# Edits to a nanobody directed at an HNH domain-containing protein

The target was an HNH domain-containing protein from Betaproteobacteria; the sequence used may represent only one of its domains.

Target: MTPEQFVKQFRWSLETFQVAREAQFRCVYCGHSFFDSVDAWTQFNVDHLRPGSAGERDERAENKVAACWTCNKLKSNFDPGEGVAEANRDDLIGIAKEFIEKARQVRNAKVVAMREASRKLI

Starting nanobody: QVQLQESGGGLVQPGGSLRLSCAASGFTISDYFMRWYRQAPGEEREFVAFINPSSSYTNYADSVKGRFTISRDNGKNTLYLQMNSLKPEDTAVYFCVAKSPESDDSWGQGTQVTVSS

Structure prediction before any mutation:
Amino acid sequence: MTPEQFVKQFRWSLETFQVAREAQFRCVYCGHSFFDSVDAWTQFNVDHLRPGSAGERDERAENKVAACWTCNKLKSNFDPGEGVAEANRDDLIGIAKEFIEKARQVRNAKVVAMREASRKLI
Amino acid sequence: QVQLQESGGGLVQPGGSLRLSCAASGFTISDYFMRWYRQAPGEEREFVAFINPSSSYTNYADSVKGRFTISRDNGKNTLYLQMNSLKPEDTAVYFCVAKSPESDDSWGQGTQVTVSS
């Protein structure tokens, strides 16, 4: 099946398909496949590696990665290349992965604390 | 309470060296994305250097690349900036900054570096 046949059959934009294909249809941050389930597919998103402000965001393909909504939300507006004009794409992904891992740990601790507190609600 | 305290600033001649320290208390420095910024009088804050928690990545502003080195000592809970080949344009107040996900940035009070003949 050609890329053109794939995007036509499944109603993808060619641009979005190329971003997802480069990531092997996995979240570049957590590695989960978007094809594992409906829930996994629902998580598919395109993340701007360096988010920038609206209207000044780098829209080039090298600034775009496939990421799940959970990782995108954990990354938030973190710019892994802040203050550096030119940065290696793989280095930026690695920095963002580490930020997301730390954010996940913080969020997990909060969820555990909220669960315990909810059992004591009056 | 999270606190950062810079030290090691001073007056130095062009071509000289200084090592800045940033001692952290109230948190473990190895869990944070650490930066140095600087600000000269009447100017905006300027990024200087970055190190990630695992110390696997560092980045520098073009103006200091090759002359400055960021590092940390997790055993002493301290961030460093080694500044070599100092120039008059490096004159500024230097701040260390700690970034953690889900939190506001934490800033030190700054240390003055003056490079003059």

The site comprised a loop (F78 to A87) and a neighboring helical stretch (D91 to V106). Residues are numbered sequentially along each chain, without an antibody numbering scheme. All structures and outcomes were model predictions, and none was checked by experiment. Each round edited the parent, meaning the best nanobody so far, and was compared with it.

Round 1. P53W replaced a CDR2 proline that packed against target E98 and K102. The edit was predicted to diminish binding greatly and was discarded. No reliable complex emerged, possibly because tryptophan was too bulky for this close approach to the helix.

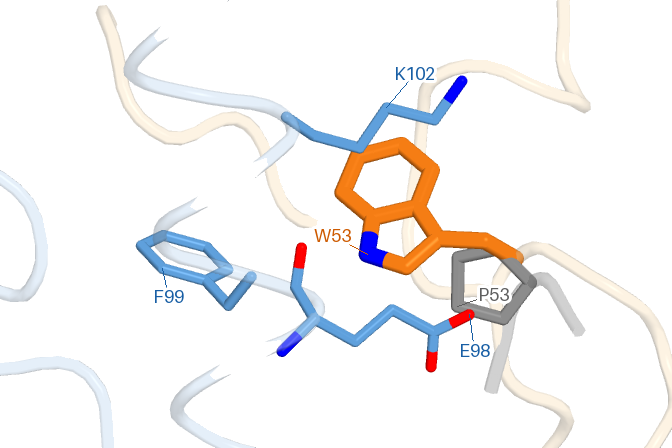
P53W near target E98, F99 and K102, with the old side chain gray, the new one orange and target residues blue. Each close-up shows one of several predicted models, with close polar atoms joined by dashes; the text goes by what most predictions agree on, which may be fewer bonds.

Round 2. R35S removed a CDR1 arginine that lay against target E82 and formed a salt bridge with it. This was predicted to be strongly deleterious, and R35 stayed. The binding mode became uncertain; a short, uncharged serine probably could not reach or complement the glutamate.

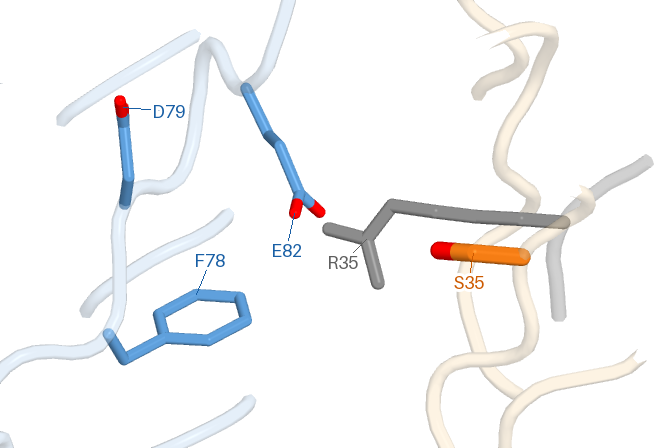
R35S with target F78, D79 and E82.

Round 3. D105N changed a CDR3 aspartate with no persistent target contact. It was predicted to boost binding and entered the parent. N105 only grazed target E82, while binder K99 left target F99 and binder E102 lost its salt bridge to target R107. Removing a negative charge near E82 plausibly relieved repulsion.

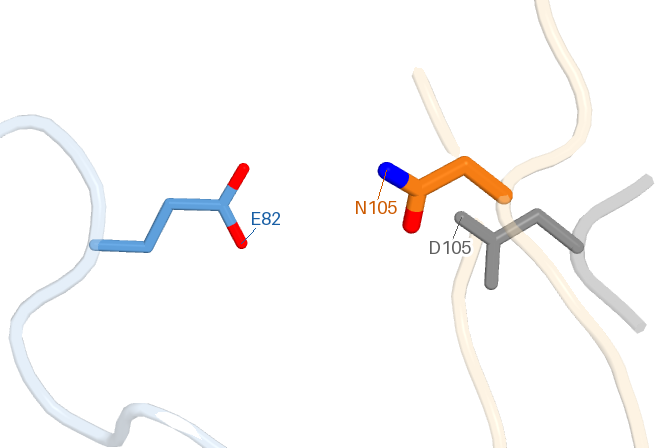
D105N beside target E82.

Round 4. In F33L+P101E, the CDR1 phenylalanine had contacted target F78, I95, E98 and F99, and the CDR3 proline target F99, K102 and A103. The pair was predicted to diminish binding sharply and was dropped. The complex could not be placed with confidence. Lost aromatic surface, a charge on a largely nonpolar patch, or both could have been responsible.

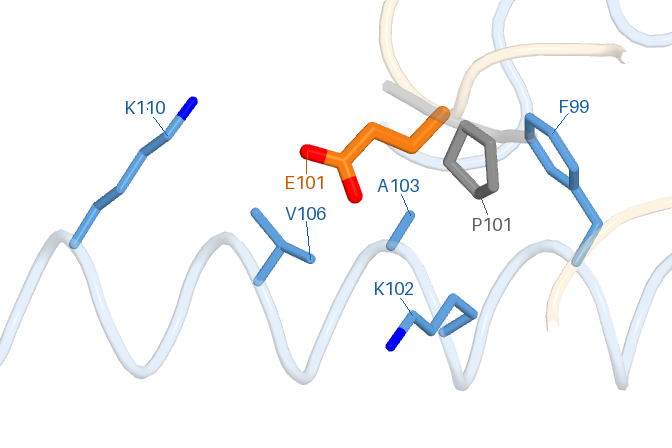
P101E with target F99, K102, A103, V106 and K110.

Round 5. Y57F+N59I altered CDR2, where Y57 rested on target D91, G94 and I95, and N59 on target V84. The combination was predicted to be beneficial and became the parent. The new residues kept those partners. Binder K99 gained target F78, and N105 formed a hydrogen bond to target E82 as framework Y37 lost its own. Isoleucine probably suited the nonpolar V84 better than an amide did, although this round did not separate the edits.

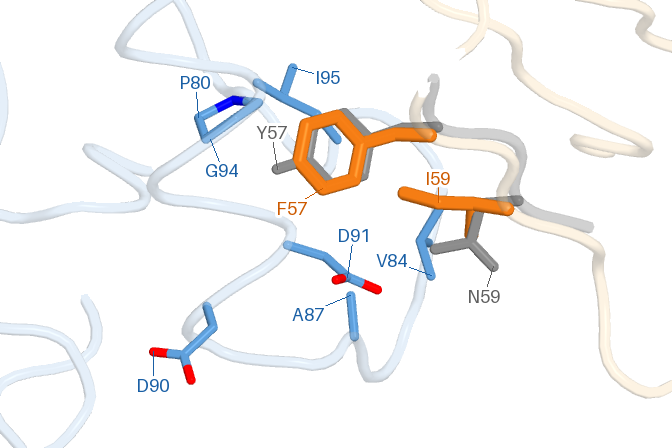
Y57F+N59I with target V84, D91, G94 and I95.

Round 6. N52V+F57Y replaced a CDR2 asparagine hydrogen-bonded to target E98 and restored tyrosine against target D91, G94 and I95. The result was predicted to be neutral, so the parent stood. V52 packed against target I95 and E98, and Y57 kept the same neighbors. Binder Y37 and E102 regained their polar links, while F33, P53 and K99 lost some packing. These exchanges may have roughly canceled.

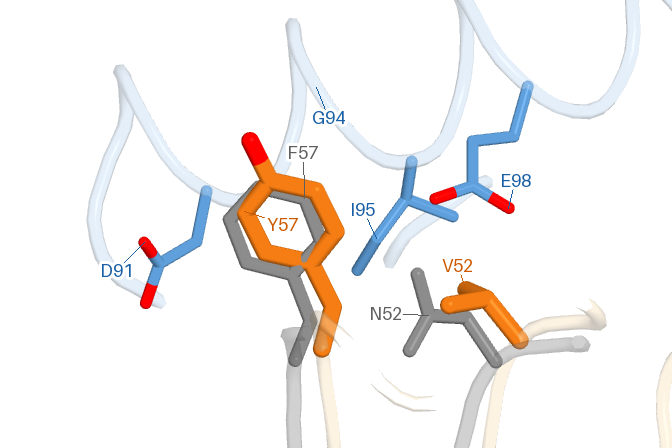
N52V+F57Y with target D91, G94, I95 and E98.

Round 7. F33P removed the ring that contacted target F78, I95, E98 and F99. It was predicted to be highly deleterious and was not kept. The model found no dependable arrangement. Proline probably left this patch unfilled and may also have distorted the CDR1 backbone.

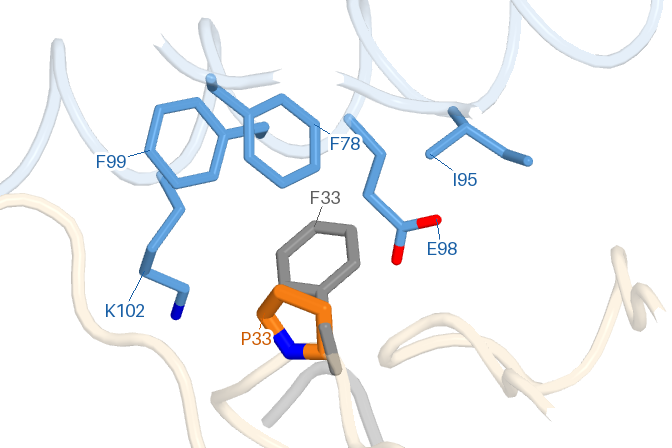
F33P with target F78, I95, E98, F99 and K102.

Round 8. F33H+P101R changed that same ring and the proline against target F99, K102 and A103. Together they were predicted to diminish binding severely, and neither was retained. The pose was again uncertain. Histidine is more polar than phenylalanine, and arginine would bring bulk and positive charge near K102; either could have contributed.

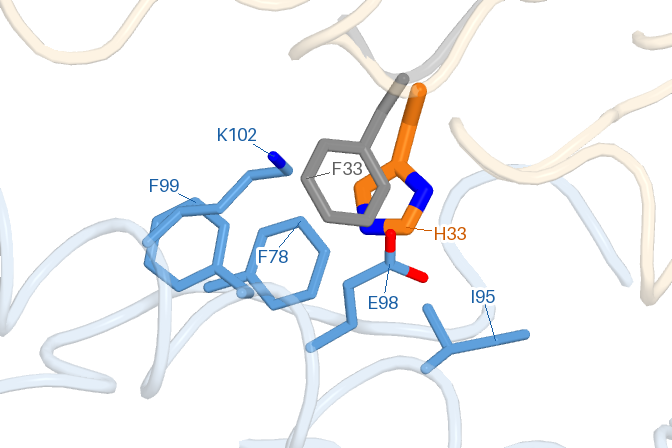
F33H overlaid on the parent's pose, with target F78, I95, E98, F99 and K102.

Round 9. P53V replaced the proline against target E98 and K102. Although modest in size, the edit was predicted to be strongly deleterious and was rejected. V53 kept the same partners, and binder F57 lost contact with target G94. These contacts hardly explained so large an effect; proline may have been needed to shape CDR2.

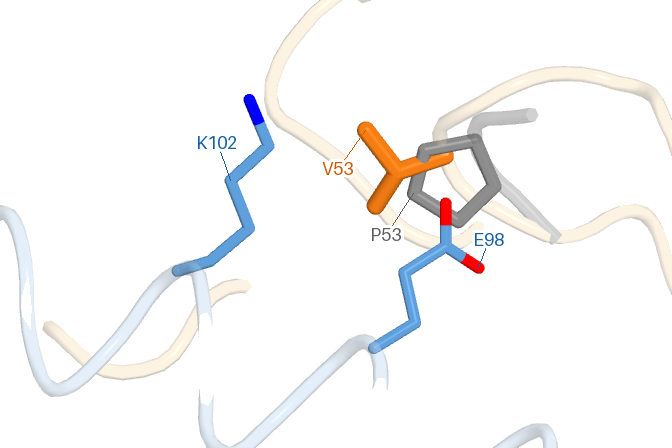
P53V with target E98 and K102.

Round 10. F57Y alone added a hydroxyl to the ring lying on target D91, G94 and I95. It was predicted to leave binding essentially unchanged, and the parent kept F57. The contacts were the same. The hydroxyl thus appeared unimportant, pointing to N59I as the source of the gain in round 5 and suggesting that N52V was roughly neutral.

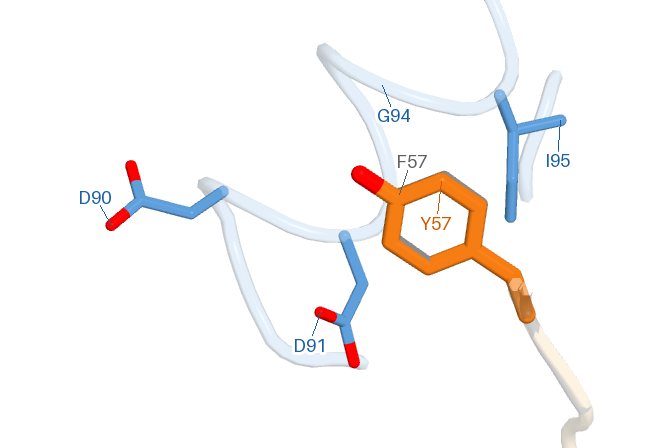
F57Y with target D90, D91, G94 and I95.

Round 11. P101L exchanged the proline on target F99, K102 and A103 for a larger nonpolar residue. This was predicted to diminish binding, so P101 remained. L101 preserved those contacts, but binder E102 came away from target V106. Proline's compact, rigid ring may have positioned CDR3 better.

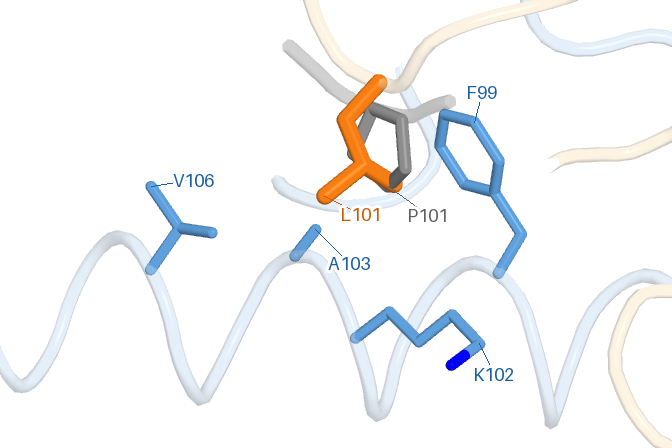
P101L with target F99, K102, A103 and V106.

Round 12. F33Q+F50I replaced the CDR1 ring against target F78, I95, E98 and F99, along with a CDR2 ring against target I95. The pair was predicted to be very deleterious and was abandoned. No convincing complex formed in the model. Reduced nonpolar cover around I95 was a plausible cause, but the share of each edit was unknown.

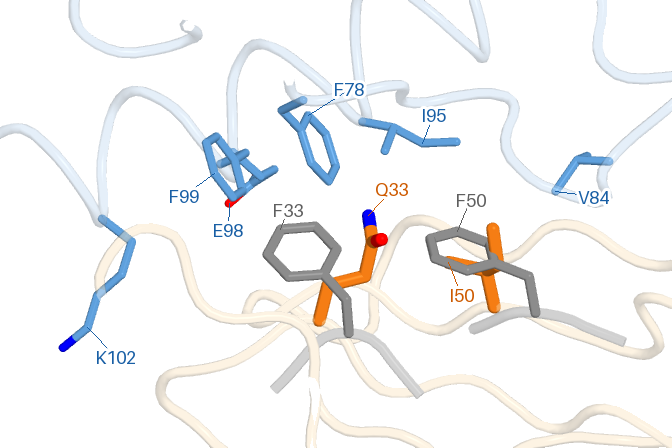
F33Q+F50I with target F78, V84, I95, E98 and F99.

Round 13. I29F+F57I combined a CDR1 position lacking steady target contact with the ring on target D91, G94 and I95. The pair was predicted to boost binding, and both edits were carried forward. F29 likewise stayed off the target, and I57 kept the ring's partners. Binder N52 gained packing against target E98, while F33 lost target F78. Isoleucine may have fitted the helix better, or F29 may have adjusted CDR1 indirectly; neither was tried alone.

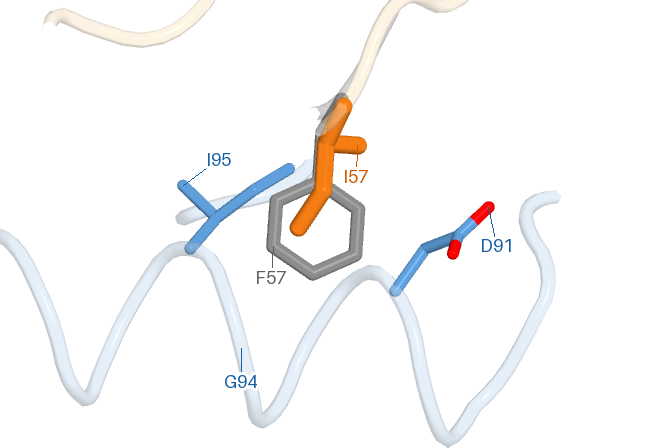
F57I with target D91, G94 and I95.

Round 14. F33L alone replaced the ring that now touched target I95, E98 and F99. It was predicted to be deleterious and was not adopted. L33 contacted target F78 and F99 but not I95 or E98; binder N52 also lost its packing on E98, and P53 its contact with target K102. Leucine apparently could not span the patch. The milder outcome than in round 4 hinted that P101E had added to that loss, though the parents differed.

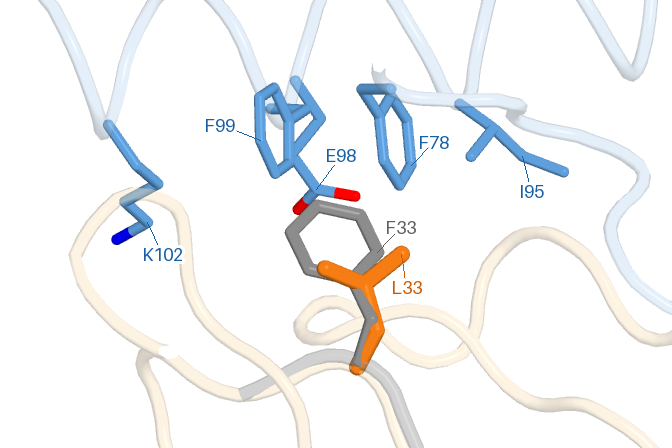
F33L with target F78, I95, E98, F99 and K102.

Round 15. F33L+P101A paired that edit with trimming of the proline on target F99, K102 and A103. This variant was predicted to diminish binding, leaving the parent in place. L33 again touched target F78 and F99, A101 reached only F99 and A103, and binder P53 also lost K102. Because F33L alone gave a comparable outcome, no separate cost could be assigned to P101A.

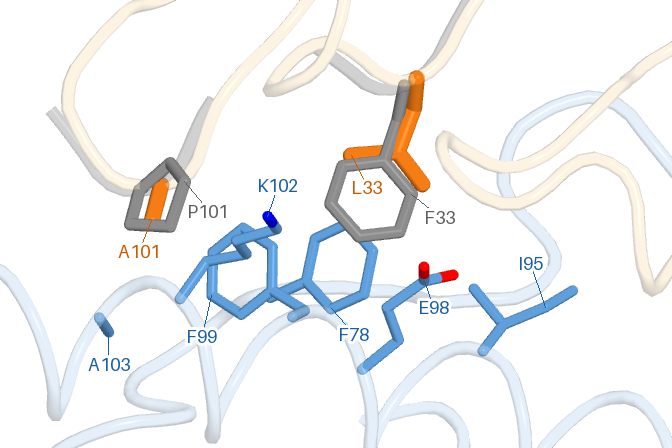
F33L+P101A with target F78, I95, E98, F99, K102 and A103.

Round 16. P53D introduced an acid where proline had packed against target E98 and K102. The change was predicted to be severely deleterious and was discarded. D53 formed a salt bridge with K102 but lay close to the similarly charged E98. Binder S54 lost its hydrogen bonds to E98 and N52 its packing there, although F33 regained target F78. Repulsion and the loss of proline's constraint probably outweighed the salt bridge.

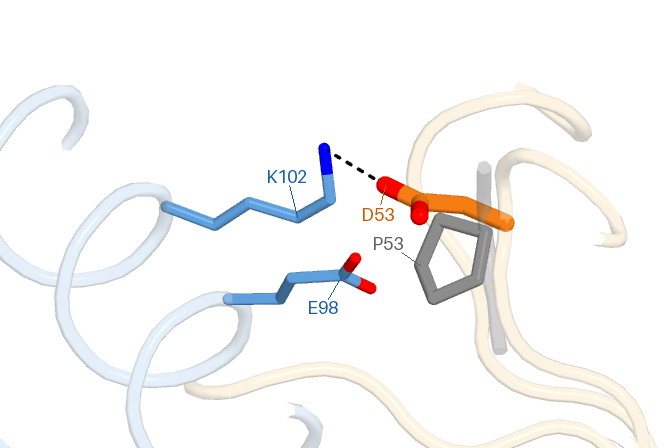
P53D with target E98 and K102.

Round 17. I59G removed the side chain resting on target V84. It was predicted to diminish binding greatly, so I59 stayed. The binder could no longer be positioned reliably. Glycine presumably left V84 uncovered and may have loosened the binder's backbone.

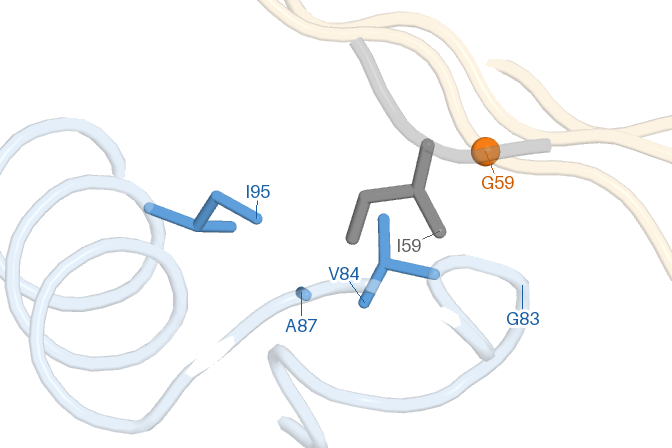
I59G with target G83, V84, A87 and I95.

Round 18. I57L+N105S changed the isoleucine on target D91, G94 and I95 and the asparagine hydrogen-bonded to target E82. The edits were together predicted to be deleterious and were not kept. L57 retained its partners and binder F33 regained target F78, but S105 made no lasting contact. Serine was probably too short to reach E82, although leucine's different shape could also have mattered.

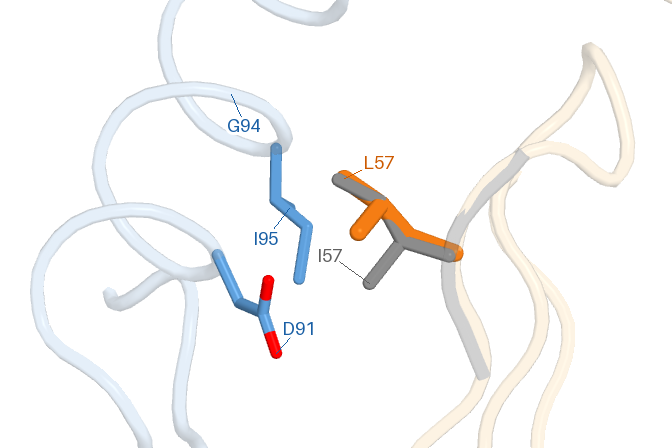
I57L with target D91, G94 and I95.

The best design overall came from round 13 and differed from the start by I29F+Y57I+N59I+D105N. It had a confidently modelled interface and was predicted to bind far better than the starting nanobody.

Final nanobody: QVQLQESGGGLVQPGGSLRLSCAASGFTFSDYFMRWYRQAPGEEREFVAFINPSSSITIYADSVKGRFTISRDNGKNTLYLQMNSLKPEDTAVYFCVAKSPESDNSWGQGTQVTVSS

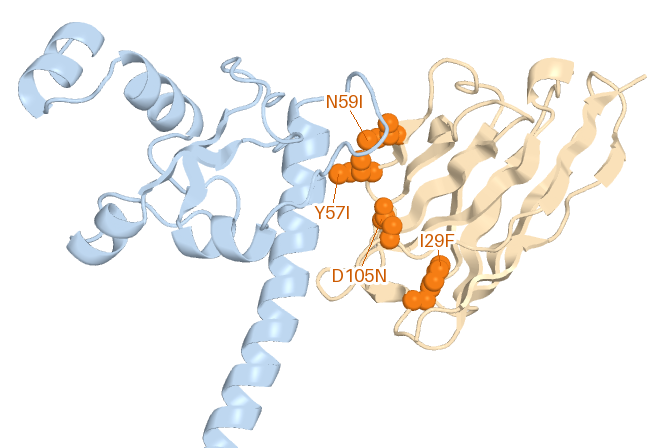
The final complex, with the target pale blue, the binder pale orange and side chains that differ from the start shown as orange spheres.

The predictions favored nonpolar cover for the target's helix and loop. Binder F33 lay over target I95, E98 and F99, and every variant replacing it fared worse. Isoleucine at 59 suited target V84. Position 57 accepted aromatic or branched aliphatic side chains against target D91, G94 and I95, with isoleucine favored in combination with F29. Binder F47 and F50 added cover for target V84 and I95, respectively, but were never tested in isolation. Proline was preferred at 53 and 101, on either side of target K102.

Polar partners were favored around this core. Target E82 accepted hydrogen bonds from binder N105 and, through its backbone, from R35. Target E98 was held by S54 and N52, though the latter appeared replaceable by valine, and target K102 paired with binder D31. The predictions argued against acids at binder 53 or 105, near the target's glutamates, against replacing either proline, and against shrinking the side chains at 33, 35 or 59.